Student: The target is a zinc finger CGNR domain-containing protein from Actinomycetes.

Target sequence: MVTDRPAPGPLEEVRIVLNSDDRFHGVDHAADVGRLNRFLALAGSAYGPLPRSADLEPYRTFRDVTRELALHPSTATREAFNRIAARHPMTVEVREDAAQLRRAPSSGRSAVDRVVGESIASVHDAMVTGEWQRLRECERGDCRWIYYDPSPTQVMRWCSTDPCGNVMKVRAYRARRAADGASA

Starting minibinder: KLTLEEQVDIMSDLFLQYLEAEEEGEDKEEFMKELNKNANEEDKKWLEEVYDEIVEFVEEEEEEEDESDEDFNEIMKKFKKRARKFAKRRMKR

Modelled complex:
């Protein structure tokens, strides 16, 4: 489940950060550094291991603000994200056919500064490509996992067909069709 | 462009949405209205083709009257196999 339906490229690292608030299991993996580092390792994140308990609050603040921006874009959620981003200086790096945002040399040196700054650059790139709007929340009421919806008009509802797509709907459908056929 | 696996995933999600919609008594027009919201003509055509594949699958499963009742995994495996064949044919066009 942690790696199901990954987002493309660096956006996947942002999705992993957002899912460290694991509403499916009712667990905040960023409650302590040991839990967070186990979560990042299981997800295959390039960001781990992360670091000291002092990094947890900036990490959670960024995660929670960014989750709200992804799922409920508004003037308020944009301003909240921009306040964080204002503390993370960026520079442009030009390569062959493209320009890319990078953390500026003046960036903070903590591991959480690196994670947040790299994530901000990835959010920017995803907004430019149109991939940002494809991060969605699973519609199963007790799941709420953030997944990537690649469908043209974003029609998917669940992070996975099992368990979240409700396996029992298929079984109940078959039983109902068999009963209907017998009574016809 | 959607990869093969992305198409199978989307079709599988839509298959389960279709089963829910049928259980709730929605007809094709009701089901397709929300899917087609904000869709361009190319996307509407693709969604219509996927809908037709789902309906054909369901009709074929009904004709296999003695199917066992255990088998969400078997039903989904059959559907994904069909979805994969559909996606491969479409990618060649």
């Amino acid at each position: 489940m942690v790696t199901d339906r990954p987002a493309p490229g660096p956006l996947e690292e942002v999705r992993i950060v957002l899912n460290s608030d694991d509403r499916f299991h009712g667990v905040d993996h960023a409650a302590d550094v040991g839990r967070l580092n186990r979560f990042l390792a299981l997800a295959g994140s390039a960001y781990g291991p992360l670091p000291r308990s002092a990094d947890l609050e900036p990490y959670r603040t960024f995660r929670d603000v960014t989750r709200e921006l992804a799922l409920h874009p508004s003037t308020a959620t944009r301003e909240a994200f921009n306040r964080i981003a204002a503390r993370h200086p960026m520079t442009v790096e030009v390569r062959e056919d493209a320009a890319q945002l990078r953390r500026a040399p003046s960036s903070g040196r903590s591991a959480v500064d690196r994670v947040v700054g790299e994530s901000i650059a990835s959010v920017h790139d995803a907004m430019v490509t149109g991939e940002w709007q494809r991060l969605r929340e699973c519609e199963r009421g007790d799941c709420r996992w953030i997944y990537y919806d690649p469908s043209p008009t974003q029609v998917m509802r669940w992070c996975s067909t099992d368990p979240c797509g409700n396996v029992m709907k298929v079984r109940a459908y078959r039983a109902r069709r068999a009963a209907d056929g017998a009574s016809a | 462009k959607l990869t093969l696996e992305e198409q199978v995933d989307i079709m599988s999600d839509l298959f389960l949405q279709y089963l829910e919609a049928e259980e709730e008594g929605e007809d094709k027009e009701e089901f397709m209205k929300e899917l087609n919201k904000n869709a361009n003509e190319e996307d509407k055509k693709w969604l219509e083709e996927v809908y037709d594949e789902i309906v054909e699958f369901v009709e074929e499963e009904e004709e296999e009257e003695d199917e066992s009742d255990e088998d969400f995994n078997e039903i989904m495996k059959k559907f994904k196999k069909r979805a994969r064949k559909f996606a491969k044919r479409r990618m060649k066009r």

All structures and binding effects here are predicted by computation, and none is measured.

The first candidate makes the binder swaps D13V, L19W and E67Q. What do the old residues touch, and what happens?

Tutor: D13 lies against target M156 and W158 and hydrogen-bonds to the backbone of R157 and W158. L19 contacts target V170 and Y173, while E67 grazes target R174. The candidate ranks far worse than the start, with no reliable pose. Valine cannot make aspartate's hydrogen bonds, a plausible cause, though the other swaps may contribute.

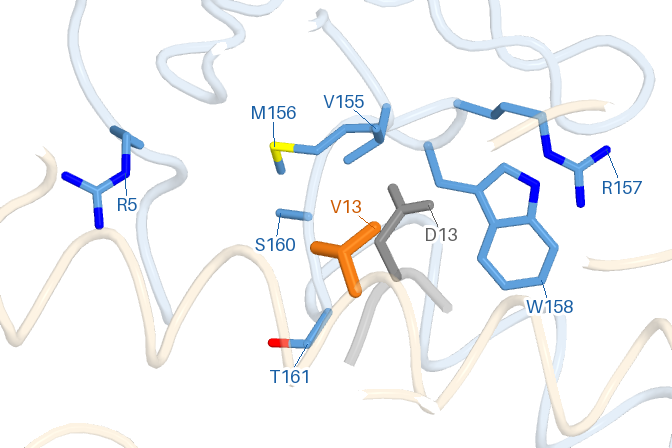
D13V, with the old side chain gray and the new one orange, beside target R5, V155, M156, R157 and W158 in blue. These views use one predicted model apiece and draw its polar contacts as dashes; the text goes by what most predictions agree on, which may be fewer bonds.

Student: What about L2H alone?

Tutor: L2, in the binder's opening loop, rests on target P150. The modelled interaction gets much weaker, and the binder's placement becomes uncertain. Leucine probably suits the nonpolar proline ring better than the more polar histidine does.

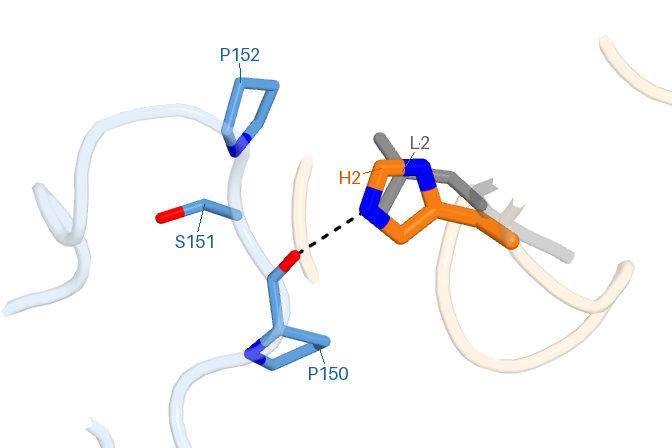
L2H beside target P150, S151 and P152.

Student: Next come L16P, E22V and A39M.

Tutor: In helix 1, L16 nestles against target W158, T161 and G165, and E22 forms a salt bridge with target R176. Loop residue A39 brushes target T153. The modelled interface deteriorates sharply, leaving no trustworthy pose. Proline is the chief suspect because it disrupts helices, but its effect is not isolated.

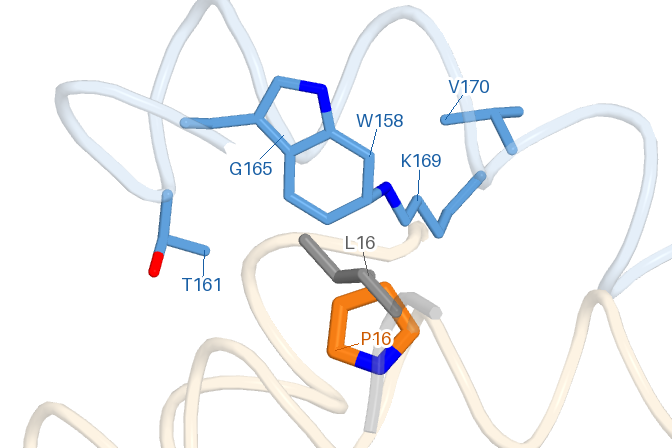
L16P among target W158, T161, G165, K169 and V170.

Student: How do N38I, L47K and D69E fare?

Tutor: N38, in a loop, and L47, in helix 3, only skim target T153. Loop residue D69 has no lasting contact. This candidate ranks worse and cannot be placed with confidence. Such faint original contacts do not explain the loss.

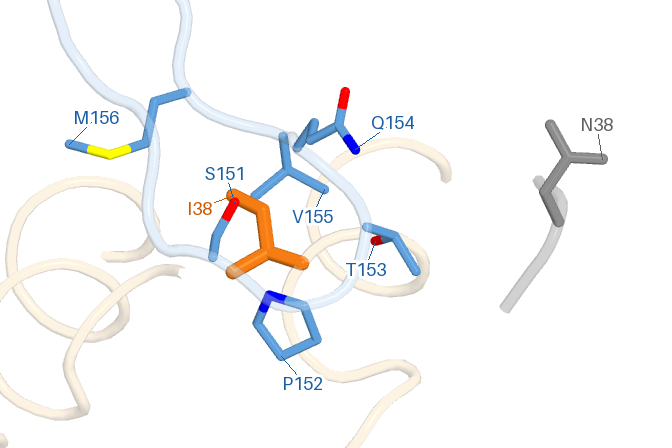
N38I, laid onto the earlier design's pose, near target P152, T153, Q154 and V155.

Student: And Q17H, in helix 1?

Tutor: Q17 hydrogen-bonds to target R157 and the backbone of V155, and lies along R157 and W158. The swap is expected to reduce affinity greatly, and no dependable pose emerges. Histidine can also hydrogen-bond, but its rigid ring probably cannot reproduce the reach and geometry of glutamine's amide.

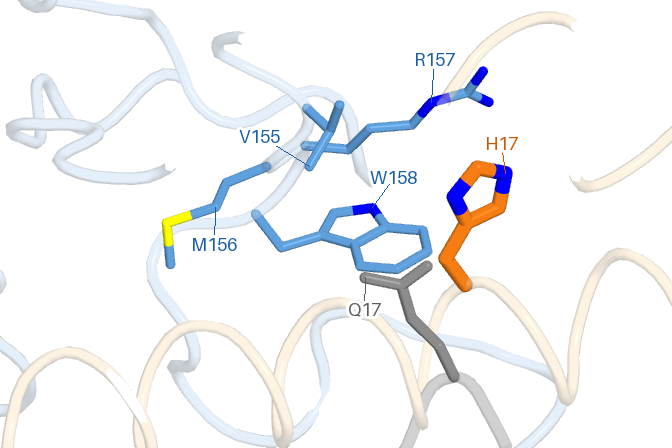
Q17H with target V155, M156, R157 and W158.

Student: What comes of L35H, L47V and E61I?

Tutor: L35, in helix 2, leans on target V155. In helix 3, L47 and E61 just reach target T153 and R174, respectively. The modelled interaction gets weaker, and the pose is uncertain. Putting polar histidine against a valine may be responsible, though the swaps cannot be separated.

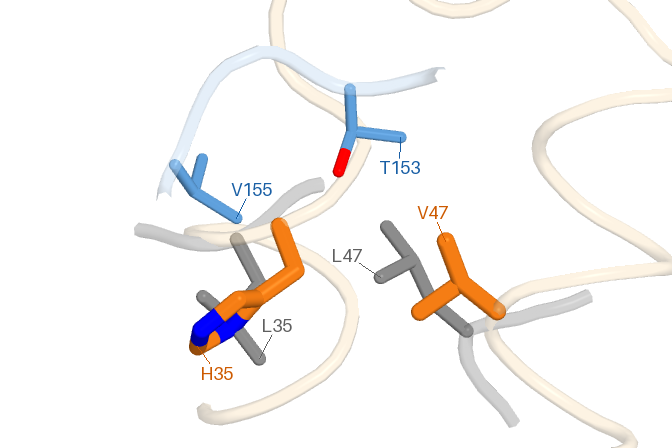
L35H and L47V near target T153 and V155.

Student: What does E62D do?

Tutor: E62, in helix 3, lightly touches target Y173 and R177. The ranking is about the same, so the start remains the incumbent. D62 forms salt bridges with target R176 and R177, but these may only repay the cost of drawing charged groups away from water.

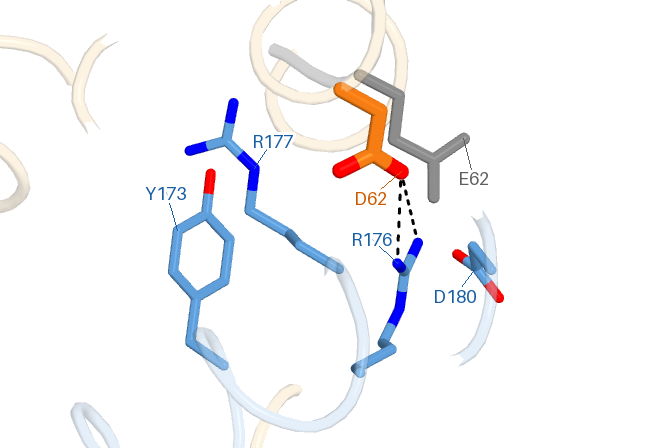
E62D beside target Y173, R176, R177 and D180.

Student: The next candidate combines D13E, L19A and E22D.

Tutor: D13 holds the target backbone at R157 and W158, L19 meets target V170 and Y173, and E22 pairs with target R176. Predicted affinity hardly changes, and the swaps are not kept. E13 preserves the backbone hydrogen bonds and adds a salt bridge to target R5. A19 touches target K169 and V170, while D22 meets target Y173 and bonds through its own backbone to R176.

Elsewhere, binder F15 and Y18 gain contacts as L14, F72 and M76 lose some. Retaining a carboxylate at position 13 may be what lets the interface absorb this reshuffling.

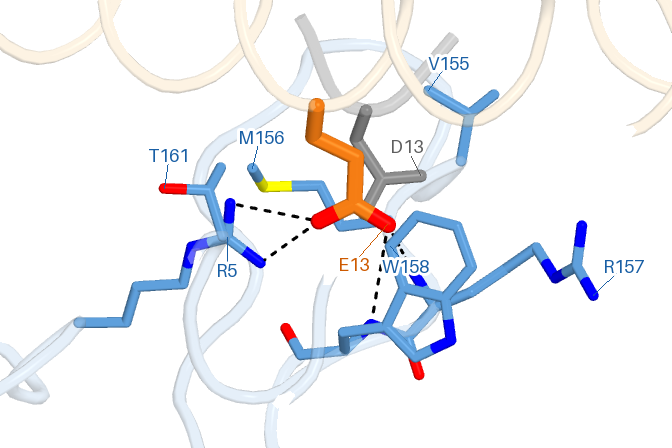
D13E with target R5, M156, R157 and W158.

Student: And D13S with L14V and L19T?

Tutor: D13 and L19 have those same starting contacts, and L14 sits against target V155. This one ranks far worse, without a credible pose. Serine is short and uncharged, so the result fits a need for a carboxylate at position 13. Valine and threonine also favor helices less than leucine, which could contribute.

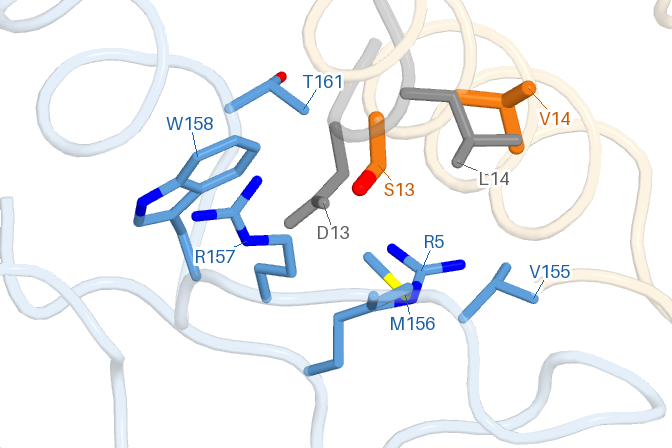
D13S and L14V near target V155, M156, R157 and W158.

Student: What about E67D?

Tutor: E67, in a loop, has only a glancing contact with target R174. The modelled interface is about as good as before, and the incumbent stays. D67 makes no persistent contact, suggesting that this position contributes little.

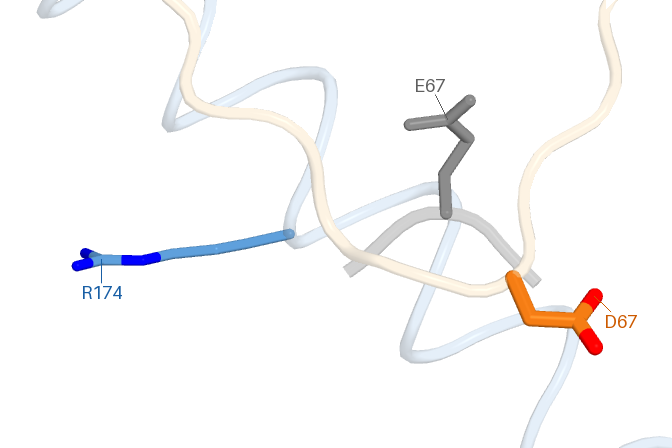
E67D and target R174.

Student: How does Q17E turn out?

Tutor: Q17 supplies the hydrogen bonds to target R157 and the V155 backbone. The modelled interaction becomes far weaker, with no reliable placement. Glutamate has nearly the same shape but lacks the amide's hydrogen-bond donor. Together with Q17H, this suggests that the site needs both a donor and glutamine's geometry, and that a negative charge near the arginine is no substitute.

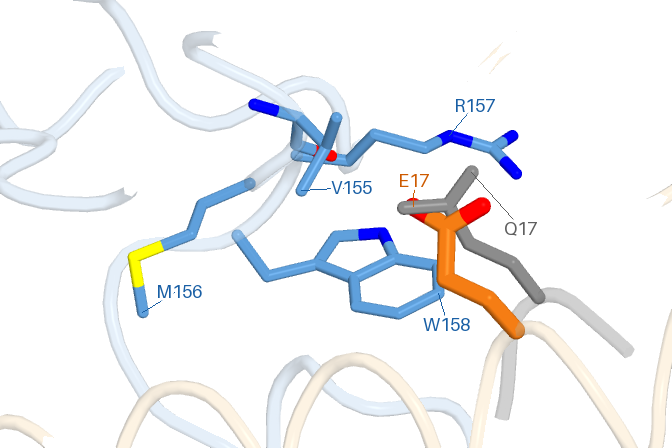
Q17E with target V155, M156, R157 and W158.

Student: Next are D9H, E22W and D69N.

Tutor: D9 and E22, both in helix 1, form salt bridges with target R5 and R176, respectively, while D69 has no regular partner. The combination is expected to reduce affinity sharply, and its pose is unresolved. Removing acidic groups that face an arginine-rich surface could explain this, as could tryptophan's bulk.

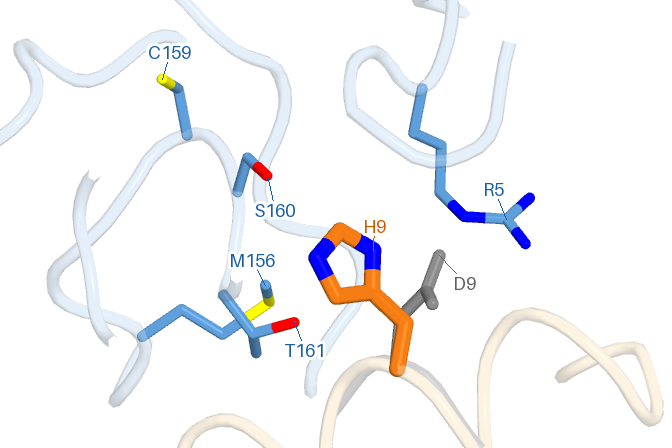
D9H near target R5, M156, C159, S160 and T161.

Student: What happens with E6Q?

Tutor: E6, early in helix 1, rests against target P150. The modelled interface improves, and this candidate becomes the incumbent. Q6 touches the same proline, so the contacts do not explain the gain. Possibly a neutral amide is easier than a charge to hold beside a nonpolar ring.

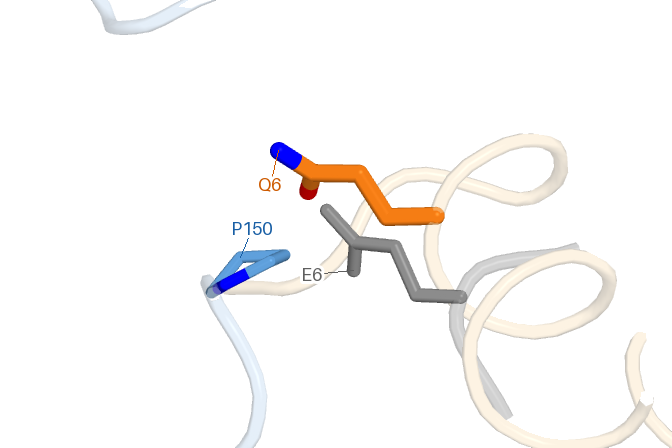
E6Q beside target P150.

Student: With Q6 in place, what does L35V do?

Tutor: In the incumbent, L35 contacts target V155 and uses its own backbone to hydrogen-bond to target T153. The candidate ranks worse. V35 retains the hydrogen bond but loses the V155 contact. Valine seems too short, and the earlier histidine may have been too polar, so both reach and nonpolar character probably matter.

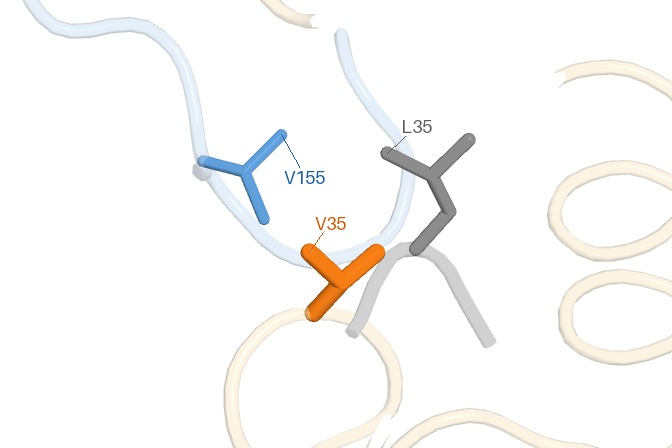
L35V beside target V155.

Student: And N73S, in helix 4?

Tutor: N73 sits at the fringe of target D162 and N166. Expected affinity is essentially unchanged, and the swap is dropped. S73 has no sustained contact, and binder D9 stops packing against target R5, apparently at little cost.

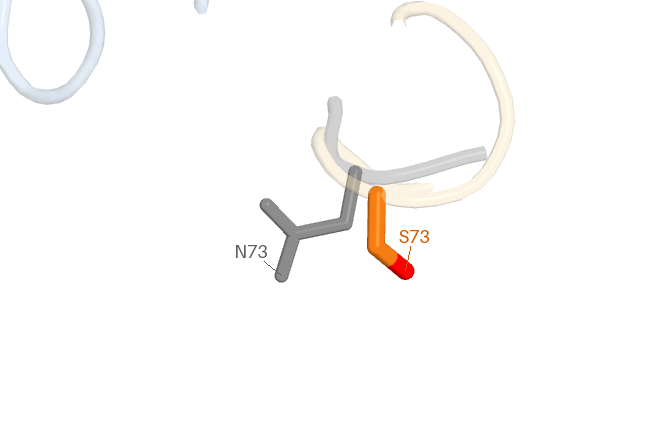
N73S, with the old binder laid onto the new pose and no target residue close enough to draw.

Student: What about I10K, E23N and F72Y together?

Tutor: In helix 1, I10 fits against target P150, S151 and M156, and E23 grazes target A172 and R176. F72, in helix 4, touches target N166. The modelled interface deteriorates badly, and no convincing pose remains. A charged lysine in the largely nonpolar setting of I10 is the likeliest cause, although it is not tested alone.

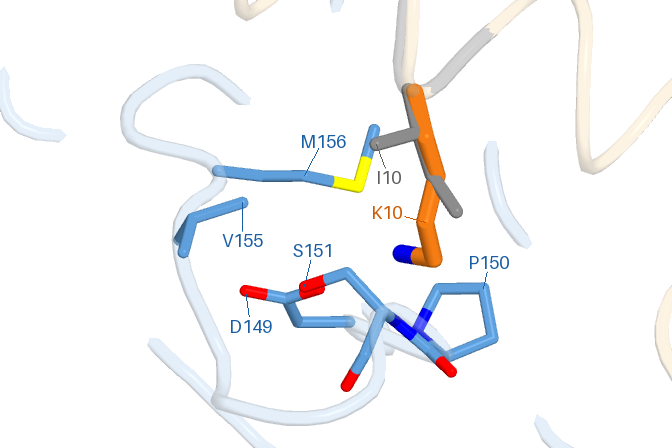
I10K, laid onto the earlier design's pose, among target D149, P150, S151, V155 and M156.

Student: How does a candidate with L47Y, E61V and R90W fare?

Tutor: L47 only brushes target T153. Neither E61 nor R90, in helix 4, has a stable contact in the incumbent. The modelled interaction gets stronger, and all three swaps are carried forward.

Y47 lies against target P152, T153 and V155 and hydrogen-bonds to both the backbone and side chain of T153. Binder L2 also gains target P152, while binder L14 loses target V155. V61 and W90 do not engage the target. Tyrosine, offering a broad ring and a hydroxyl that leucine, lysine and valine lack, is a plausible source of the gain, but no candidate separates it from its companions.

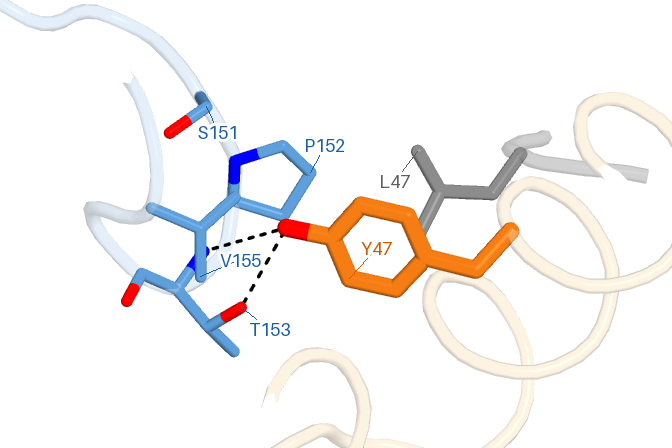
L47Y with target S151, P152, T153 and V155.

Student: What do D27T, K33A and N73S do?

Tutor: D27, in a loop, and K33, in helix 2, have no consistent target partner, and N73 skims target N166. The candidate ranks about level with the incumbent and is not adopted. None of the new residues settles against the target, which fits the lack of change.

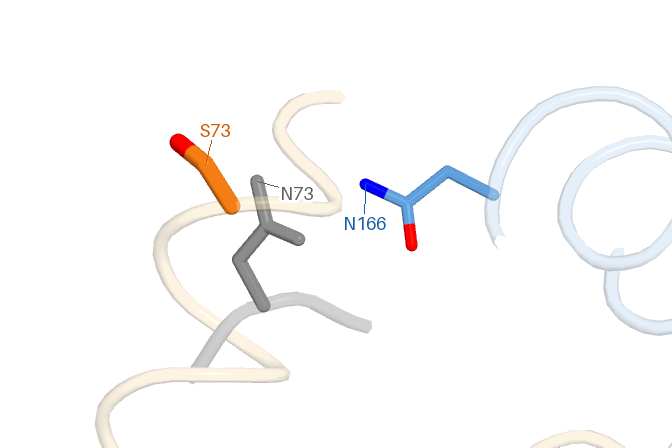
N73S near target N166.

Student: Which design is best overall?

Tutor: The one carrying E6Q, L47Y, E61V and R90W. It ranks far better than the start, and its interface is predicted with confidence.

Final sequence: KLTLEQQVDIMSDLFLQYLEAEEEGEDKEEFMKELNKNANEEDKKWYEEVYDEIVEFVEEVEEEEDESDEDFNEIMKKFKKRARKFAKRWMKR

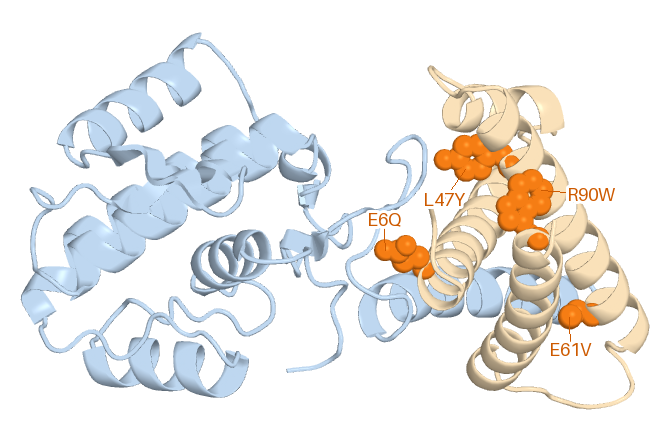
The whole final complex, with the target pale blue, the binder pale orange and side chains that differ from the start as orange spheres.

Student: So what does this target want from a binder?

Tutor: The predictions favor precise hydrogen bonding from helix 1 to the target stretch from V155 to W158. That means glutamine at binder position 17 and, on less direct evidence, aspartate or glutamate at 13. Nonpolar I10 and L16 flank these bonds, while acidic E20 pairs with target R157 and K169.

Around target P150 to V155, they favor mostly uncharged side chains with enough reach: leucine at binder positions 2 and 35, glutamine at 6 and probably tyrosine at 47. Binder D43 and W46 also cover target P152. From helix 4, F72 meets target K169, V170 and Y173, and M76 and K80 meet target T161, though no single swap tests these supporting contacts.

The predictions argue against histidine at 2, histidine or glutamate at 17, and valine at 35. Combined swaps also suggest avoiding lysine at 10, proline within helix 1 and loss of the carboxylate at 13. Extra salt bridges at the edge bring no clear predicted benefit, so the favored approach is to preserve the central hydrogen bonds and refine the packing around the target's prolines.